# Mutating a minibinder against a bacterial HAD family hydrolase

The binder covers a surface of helices and loops on a bacterial HAD family hydrolase, where nonpolar patches lie among charged and polar side chains. It is 80 residues long and faces this surface with four strands.

Target sequence: MFGVIARDQSRAVMDTMSTDPAFWDAYWSHRPAYDRGDVTAAEYWRLVGWPPMVEQDVASWTEVDDEMVALLGSLHSAGRRLALLSNIPEDHARNFERLYPWLDLFEVRAFSCRIGHAKPSAEAFEWCRERLGDGEVLFVDDRVENVRAAEQAGMRGHHFTGIEGLRAVL

Starting binder: NDDDDDDDEKAYLVRKPFKDEDGNEKELSVLLIVRKKDGKLTARVYVAIFDEDGNVELDHEFIDDSEEVEKLRELMKKLQ

In silico complex, binder last:
């Protein structure tokens, strides 16, 4: 759900990291293992081949959409049960937990680095479903492949393209 | 001109090697992210200490005082 709540990676912070395409190729090619918790931050940056930039990387993904956070609060106040499934490395998850008390609105928080499975893997969705109990689950994601995978796991899918579209299906 | 900067975000980075009390090689990283909205400055400062193996201690703090943010921004510019 980061692409729904979290904003795009900060350009100002990315500019402090690198303008070299080789850096960004390495950054992204090793990201899936980092997201799954298969490697530590130190191991990830060694694989990338640049000096460690944990703080810059964490900071670059920190921005959230305040309107979405407000919507989550209103859904919770109306009695809706909330769960989070996020592809995220450990240092980023800890940063979010420090920054955002609204994470307590989610009764289930599935961080890929901690559960060992990432979207769109079936295991990630099954991990969540086992903990949500009975009832229909509406899964919301900005990436179509994740929505399809959730539907194959028996959830109702919504491809997020903006908050007004989401409000219409709630 | 200032109206055009209302949602501006700028980042300032300083990285400096140092030795700790025991003589171990470390690196300090300070990243300042300044945002301006409606003429007000806020900032978040990230402080990271890296050991020789790339392990990191990371902390950060939010600053909601425009005068303090401006002083810190000027300091970061001098240290770059």
């Amino acid at each position: 759900m980061f692409g729904v709540i979290a904003r795009d990676q900060s350009r100002a912070v990315m500019d402090t990291m690198s303008t070299d395409p080789a850096f960004w190729d390495a950054y992204w090619s090793h990201r899936p293992a980092y997201d799954r918790g298969d490697v530590t931050a130190a191991e990830y940056w060694r694989l990338v081949g640049w000096p460690p930039m944990v703080e810059q990387d964490v900071a670059s993904w920190t921005e959230v959409d305040d309107e979405m956070v407000a919507l989550l609060g209103s859904l919770h106040s109306a009695g809706r049960r909330l769960a989070l499934l996020s592809n995220i490395p450990e240092d980023h998850a800890r940063n979010f937990e420090r920054l955002y008390p609204w994470l307590d609105l989610f009764e289930v928080r599935a961080f890929s680095c901690r559960i060992g499975h990432a979207k769109p893997s079936a295991e990630a969705f099954e991990w969540c479903r086992e903990r949500l109990g009975d009832g229909e689950v509406l899964f919301v994601d900005d990436r179509v492949e994740n929505v399809r995978a959730a539907e194959q796991a028996g959830m109702r899918g919504h491809h997020f393209t903006g908050i007004e579209g989401l409000r219409a299906v709630l | 001109n200032d109206d055009d900067d209302d949602d501006d975000e700028k980042a300032y980075l300083v990285r400096k090697p140092f030795k700790d009390e025991d003589g171990n090689e470390k690196e300090l990283s300070v990243l300042l992210i300044v945002r301006k909205k409606d003429g007000k400055l806020t900032a978040r400062v990230y402080v990271a200490i890296f050991d020789e193996d790339g392990n990191v201690e990371l902390d950060h703090e939010f600053i909601d005082d425009s005068e303090e943010v401006e002083k810190l921004r000027e300091l970061m510019k001098k240290l770059q």

All structures and outcomes here are computed, and none has been measured. Each round mutates the template, meaning the best design so far. Residues are the binder's unless marked as the target's.

## Round 1: lysine 10 to tryptophan, arginine 44 to valine, alanine 48 to histidine

Q: How does the starting binder take these mutations?

A: Computed binding drops sharply, and they are discarded. Lys10 grazes target Ala12, Arg44 rests on target Leu99, and Ala48 sits against target Glu55. Histidine may crowd that last site, but the variant cannot be placed reliably and no mutation is isolated.

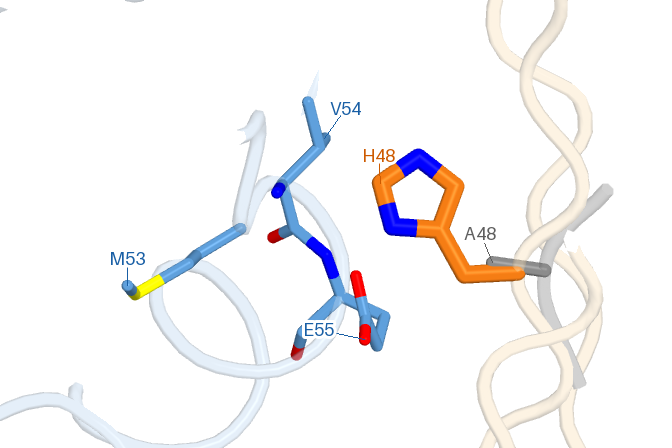
Alanine 48 to histidine, overlaid on the template's pose, with the old side chain gray, the new orange, and target Met53, Val54 and Glu55 blue. In every panel, a dashed line is a polar contact in that particular model; the description keeps to bonds found in a majority of the models.

## Round 2: glutamate 9 to tyrosine, serine 29 to leucine, histidine 60 to phenylalanine

Q: What do more hydrophobic side chains do here?

A: They send computed binding far down and are dropped. The originals hydrogen-bond to target Ser10, Glu55 and Asn95, respectively. Losing polar partners may matter, though the variant's pose is too uncertain to tell.

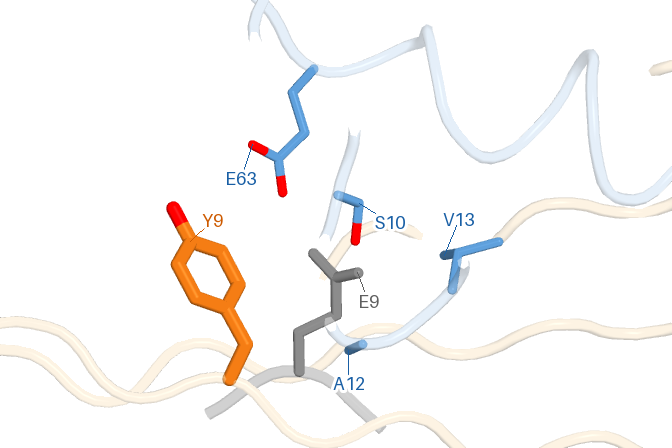
Glutamate 9 to tyrosine, with target Ser10, Ala12 and Glu63.

## Round 3: glutamate 9 to arginine, aspartate 53 to glutamate, histidine 60 to phenylalanine

Q: How does this combination fare?

A: Computed binding holds about level, so the template stays. Arg9 forms a salt bridge with target Glu63 but nears positive target Arg7. Glu53 makes a backbone hydrogen bond with target Arg46, and Phe60 packs against target Asn95 instead of hydrogen-bonding to it. Gains and losses may cancel.

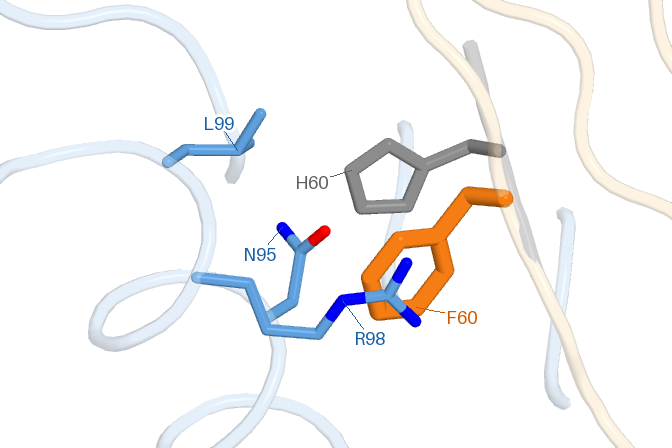
Histidine 60 to phenylalanine, with target Asn95, Arg98 and Leu99.

## Round 4: phenylalanine 50 to tyrosine

Q: What does one hydroxyl on the third strand change?

A: Computed binding goes up greatly, and Tyr50 joins the template. The ring still lies against target Pro52, Val54 and Glu55, but the residue now hydrogen-bonds to that glutamate and to the backbone of the other two. Tyrosine appears to suit a site offering both nonpolar surface and polar partners.

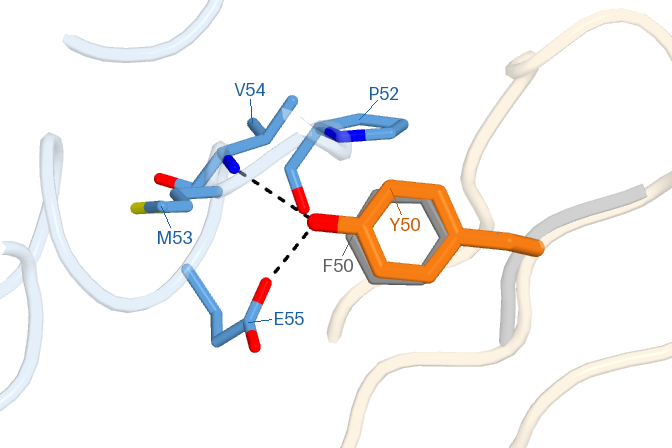
Phenylalanine 50 to tyrosine, with target Pro52, Val54 and Glu55.

## Round 5: lysine 37 to arginine

Q: Does the choice of positive side chain matter?

A: Computed binding barely moves, and lysine stays. Neither residue keeps hold of the target from this second-strand position.

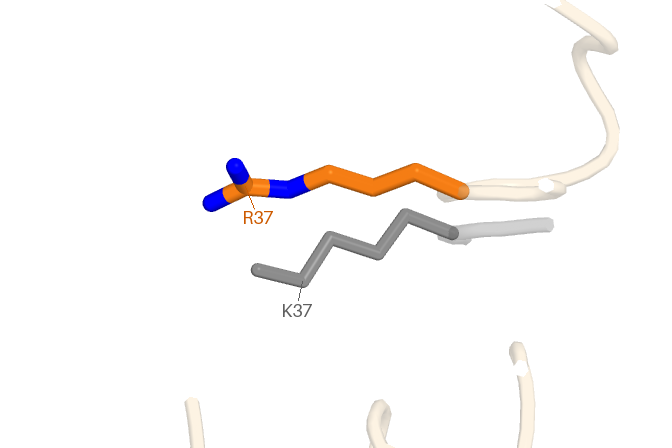
Lysine 37 to arginine, with no target residue close enough to draw.

## Round 6: alanine 11 to glycine

Q: What follows from removing a methyl group?

A: Computed binding goes down, so alanine remains. Ala11 nestles against target Ala12 and Val13, whereas glycine only brushes the surface. Leu13 also loses target Thr16. Glycine probably leaves a gap and may loosen the first strand.

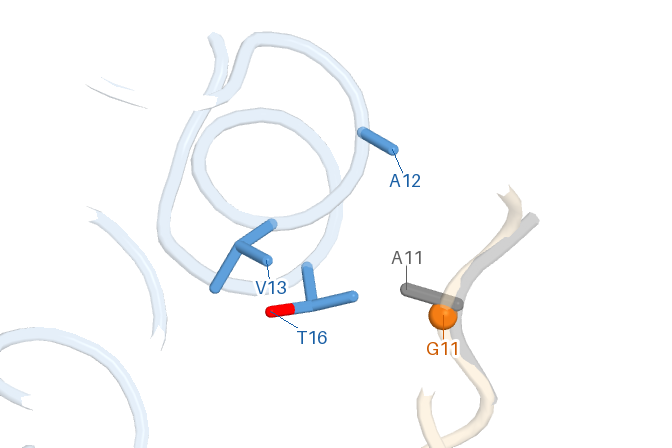
Alanine 11 to glycine, with target Ala12, Val13 and Thr16.

## Round 7: aspartate 6 to glutamate, glutamate 9 to aspartate, valine 56 to methionine

Q: What if lengths change but charges do not?

A: Computed binding falls, and the template stands. Asp9 loses glutamate's hydrogen bond to target Ser10 and sits near negative target Glu63, a plausible but unisolated cause. Position 6 hardly engages either way, and Met56 meets target Val54 as valine does.

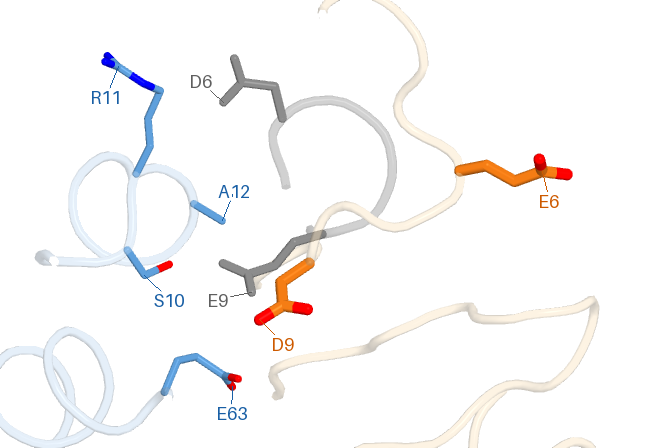
Glutamate 9 to aspartate and aspartate 6 to glutamate, with target Ser10, Arg11 and Glu63.

## Round 8: glutamate 57 to aspartate

Q: How does a shorter acid on the fourth strand behave?

A: It leaves computed binding much the same and is not kept. Neither acid has a lasting target contact.

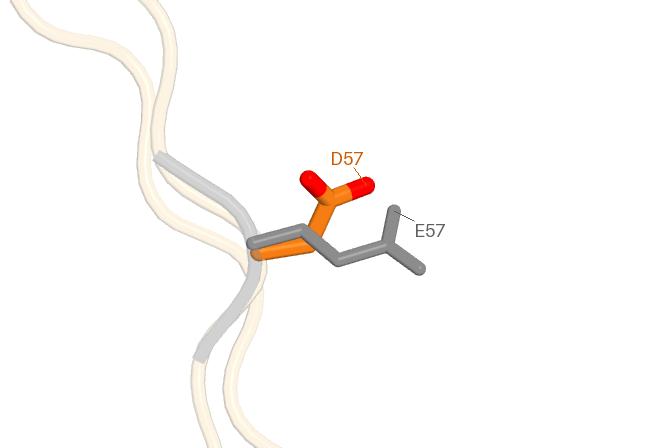
Glutamate 57 to aspartate, with no target residue close enough to draw.

## Round 9: glutamate 9 to lysine, tyrosine 46 to asparagine, tyrosine 50 to phenylalanine

Q: Where do these three lead?

A: Computed binding goes far down, and all are rejected. No dependable pose emerges. The mutations remove groups that hydrogen-bond to target Ser10, Thr62 and Glu55, respectively. Undoing round 4 likely contributes, but the other shares are unknown.

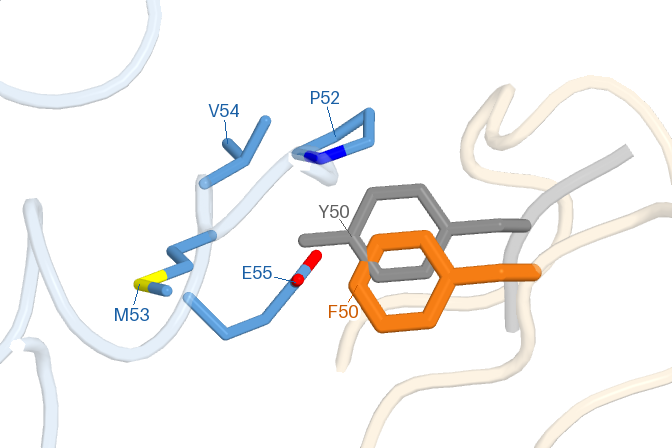
Tyrosine 50 to phenylalanine, with target Pro52, Val54 and Glu55.

## Round 10: tyrosine 50 to asparagine

Q: What happens with a small amide here?

A: Computed binding plunges, so tyrosine stays. The variant has no trustworthy placement. Asparagine can form hydrogen bonds, but presumably lacks the ring's reach and its packing across target Pro52, Val54 and Glu55.

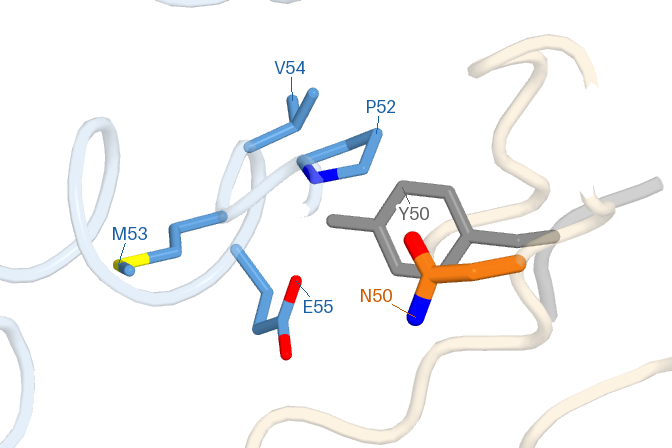
Tyrosine 50 to asparagine, with target Pro52, Val54 and Glu55.

## Round 11: lysine 10 to tryptophan, isoleucine 33 to methionine, asparagine 55 to valine

Q: How do mutations across three strands add up?

A: A large fall in computed binding rules them out. Ile33 leans on target Val13, while Lys10 and Asn55 scarcely reach the target. The new contacts cannot be read reliably. Trp10 also appears in round 1, but never alone.

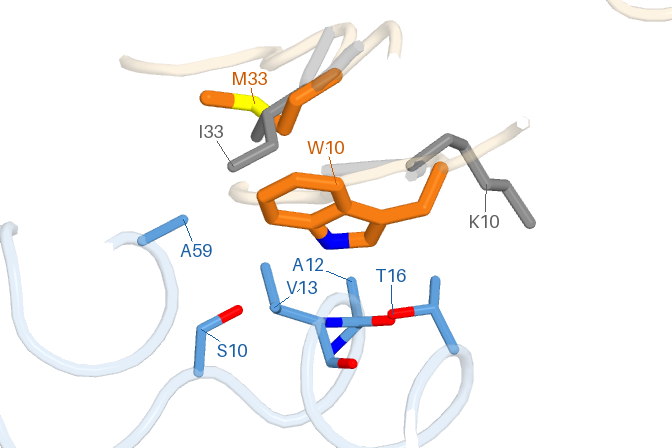
Lysine 10 to tryptophan and isoleucine 33 to methionine, overlaid on the template's pose, with target Ala12, Val13 and Thr16.

## Round 12: isoleucine 33 to valine, glycine 54 to methionine, histidine 60 to threonine

Q: What comes of shrinking two residues and enlarging another?

A: Computed binding goes up, and all three enter the template. Val33 keeps contact with target Val13, and Thr60 preserves the hydrogen bond to target Asn95. Met54 spreads over target Ala42, Trp45, Arg46 and Pro52, a patch glycine only skims. Elsewhere, Arg44 gains a salt bridge to target Glu63. This round cannot apportion the credit.

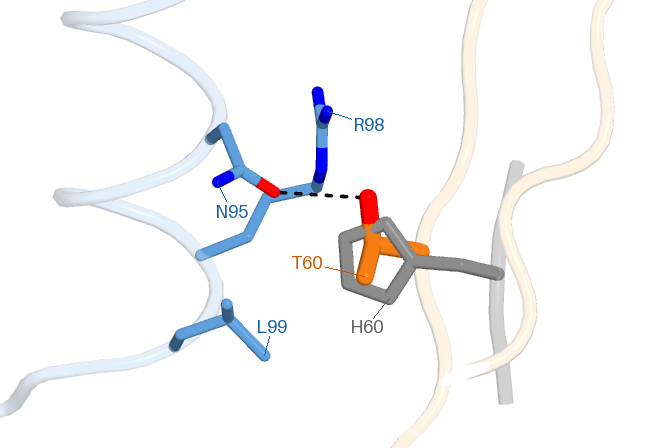
Histidine 60 to threonine, with target Asn95, Arg98 and Leu99.

## Round 13: lysine 37 to arginine

Q: What does this mutation do in the new template?

A: Computed binding is again about level, and lysine remains. Lys37 grazes target Asp66, while arginine approaches positive target Arg7 without evident cost.

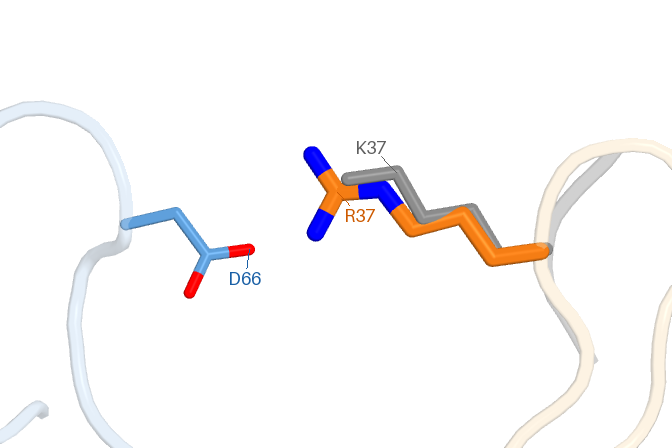
Lysine 37 to arginine, with target Asp66.

## Round 14: methionine 54 to glycine

Q: What happens when glycine returns?

A: Little changes in computed binding, and the template keeps methionine. Its packing around target Trp45 vanishes, so the contacts do not explain the result. The round 12 gain may owe more to Val33, Thr60 or both.

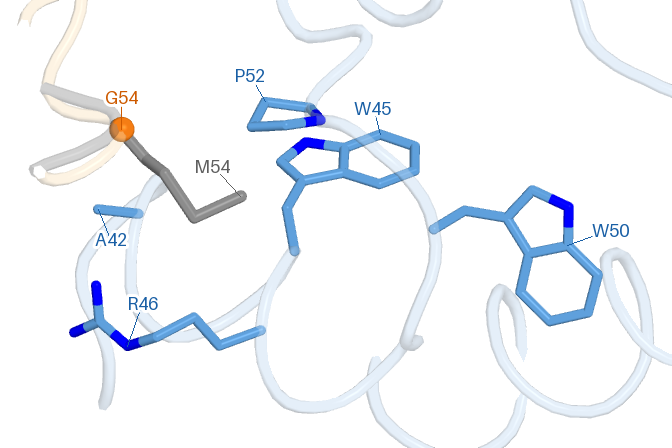
Methionine 54 to glycine, with target Ala42, Trp45, Arg46 and Pro52.

## Round 15: arginine 44 to glutamine

Q: What is the effect of removing this charge?

A: Computed binding stays roughly steady, and arginine is retained. Glutamine gives up the salt bridge to target Glu63 and a hydrogen bond to target Tyr100. These may add little because water competes for such partners.

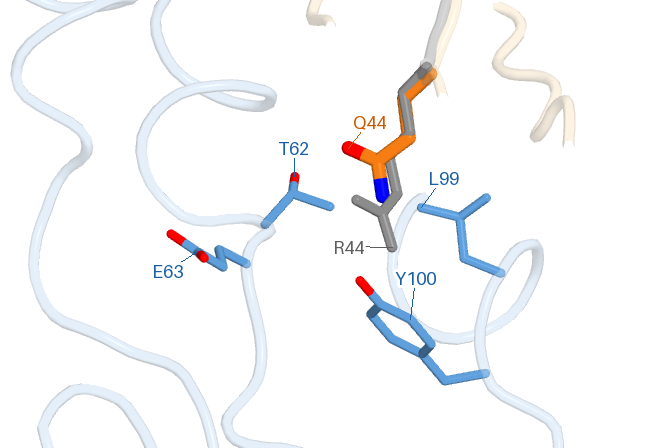
Arginine 44 to glutamine, with target Thr62, Glu63 and Tyr100.

## Round 16: serine 29 to threonine, tyrosine 50 to aspartate, methionine 54 to glycine

Q: How does the template respond to this set?

A: Computed binding goes down steeply, and nothing carries forward. Thr29 keeps serine's hydrogen bond to target Glu55, and Gly54 alone is tolerated. Suspicion therefore falls on Asp50, which replaces the ring with a negative charge beside that same glutamate.

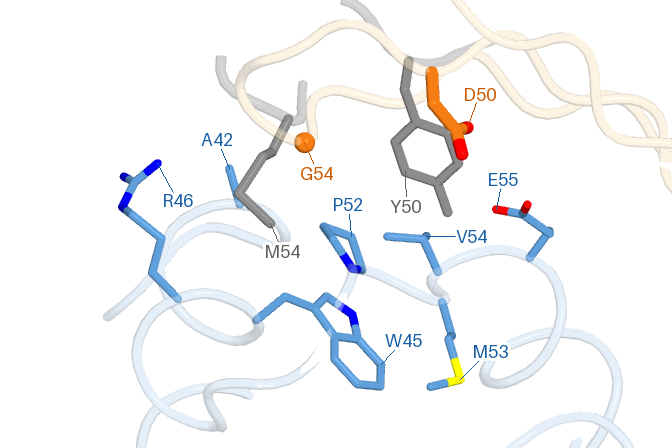
Tyrosine 50 to aspartate and methionine 54 to glycine, with target Trp45, Pro52 and Glu55.

## Round 17: alanine 11 to serine, arginine 15 to aspartate, aspartate 59 to asparagine

Q: What do these polar replacements bring?

A: They bring computed binding far down and are set aside. Arg15 pairs with target Glu55 and hydrogen-bonds to target Gln56 and the target Pro52 backbone, whereas Asp15 probably repels the glutamate. Ser11 barely reaches target Val13, and Asn59 loses the salt bridge to target Arg98. Any of these could contribute.

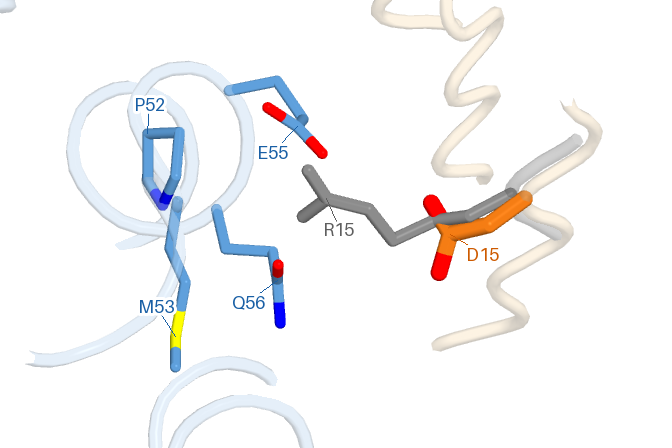
Arginine 15 to aspartate, with target Pro52, Glu55 and Gln56.

## What this target wants

The best design comes from round 12, with predicted binding far above the start. It carries Val33, Tyr50, Met54 and Thr60.

Final binder: NDDDDDDDEKAYLVRKPFKDEDGNEKELSVLLVVRKKDGKLTARVYVAIYDEDMNVELDTEFIDDSEEVEKLRELMKKLQ

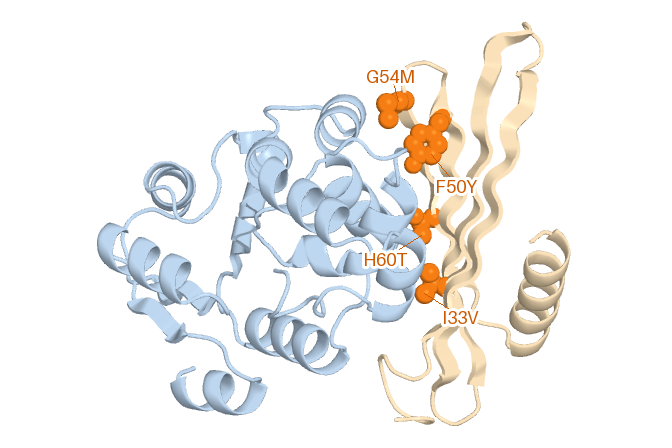
The final complex, with the target pale blue, the binder pale orange and mutated side chains as orange spheres.

The predictions most clearly favor tyrosine at position 50, combining ring packing with hydrogen bonds around target Glu55, and prefer alanine to glycine at 11. Evidence from combined mutations supports keeping positive Arg15, small Ala48, aromatic Tyr46 and acidic Asp59, along with compact, nonpolar Val33 and hydrogen-bonding Thr60. Positions 37, 44, 54 and 57 tolerate the single mutations tried.

The predictions argue against losing the ring at 50, removing the side chain at 11 and, less directly, placing an acid beside target Glu55.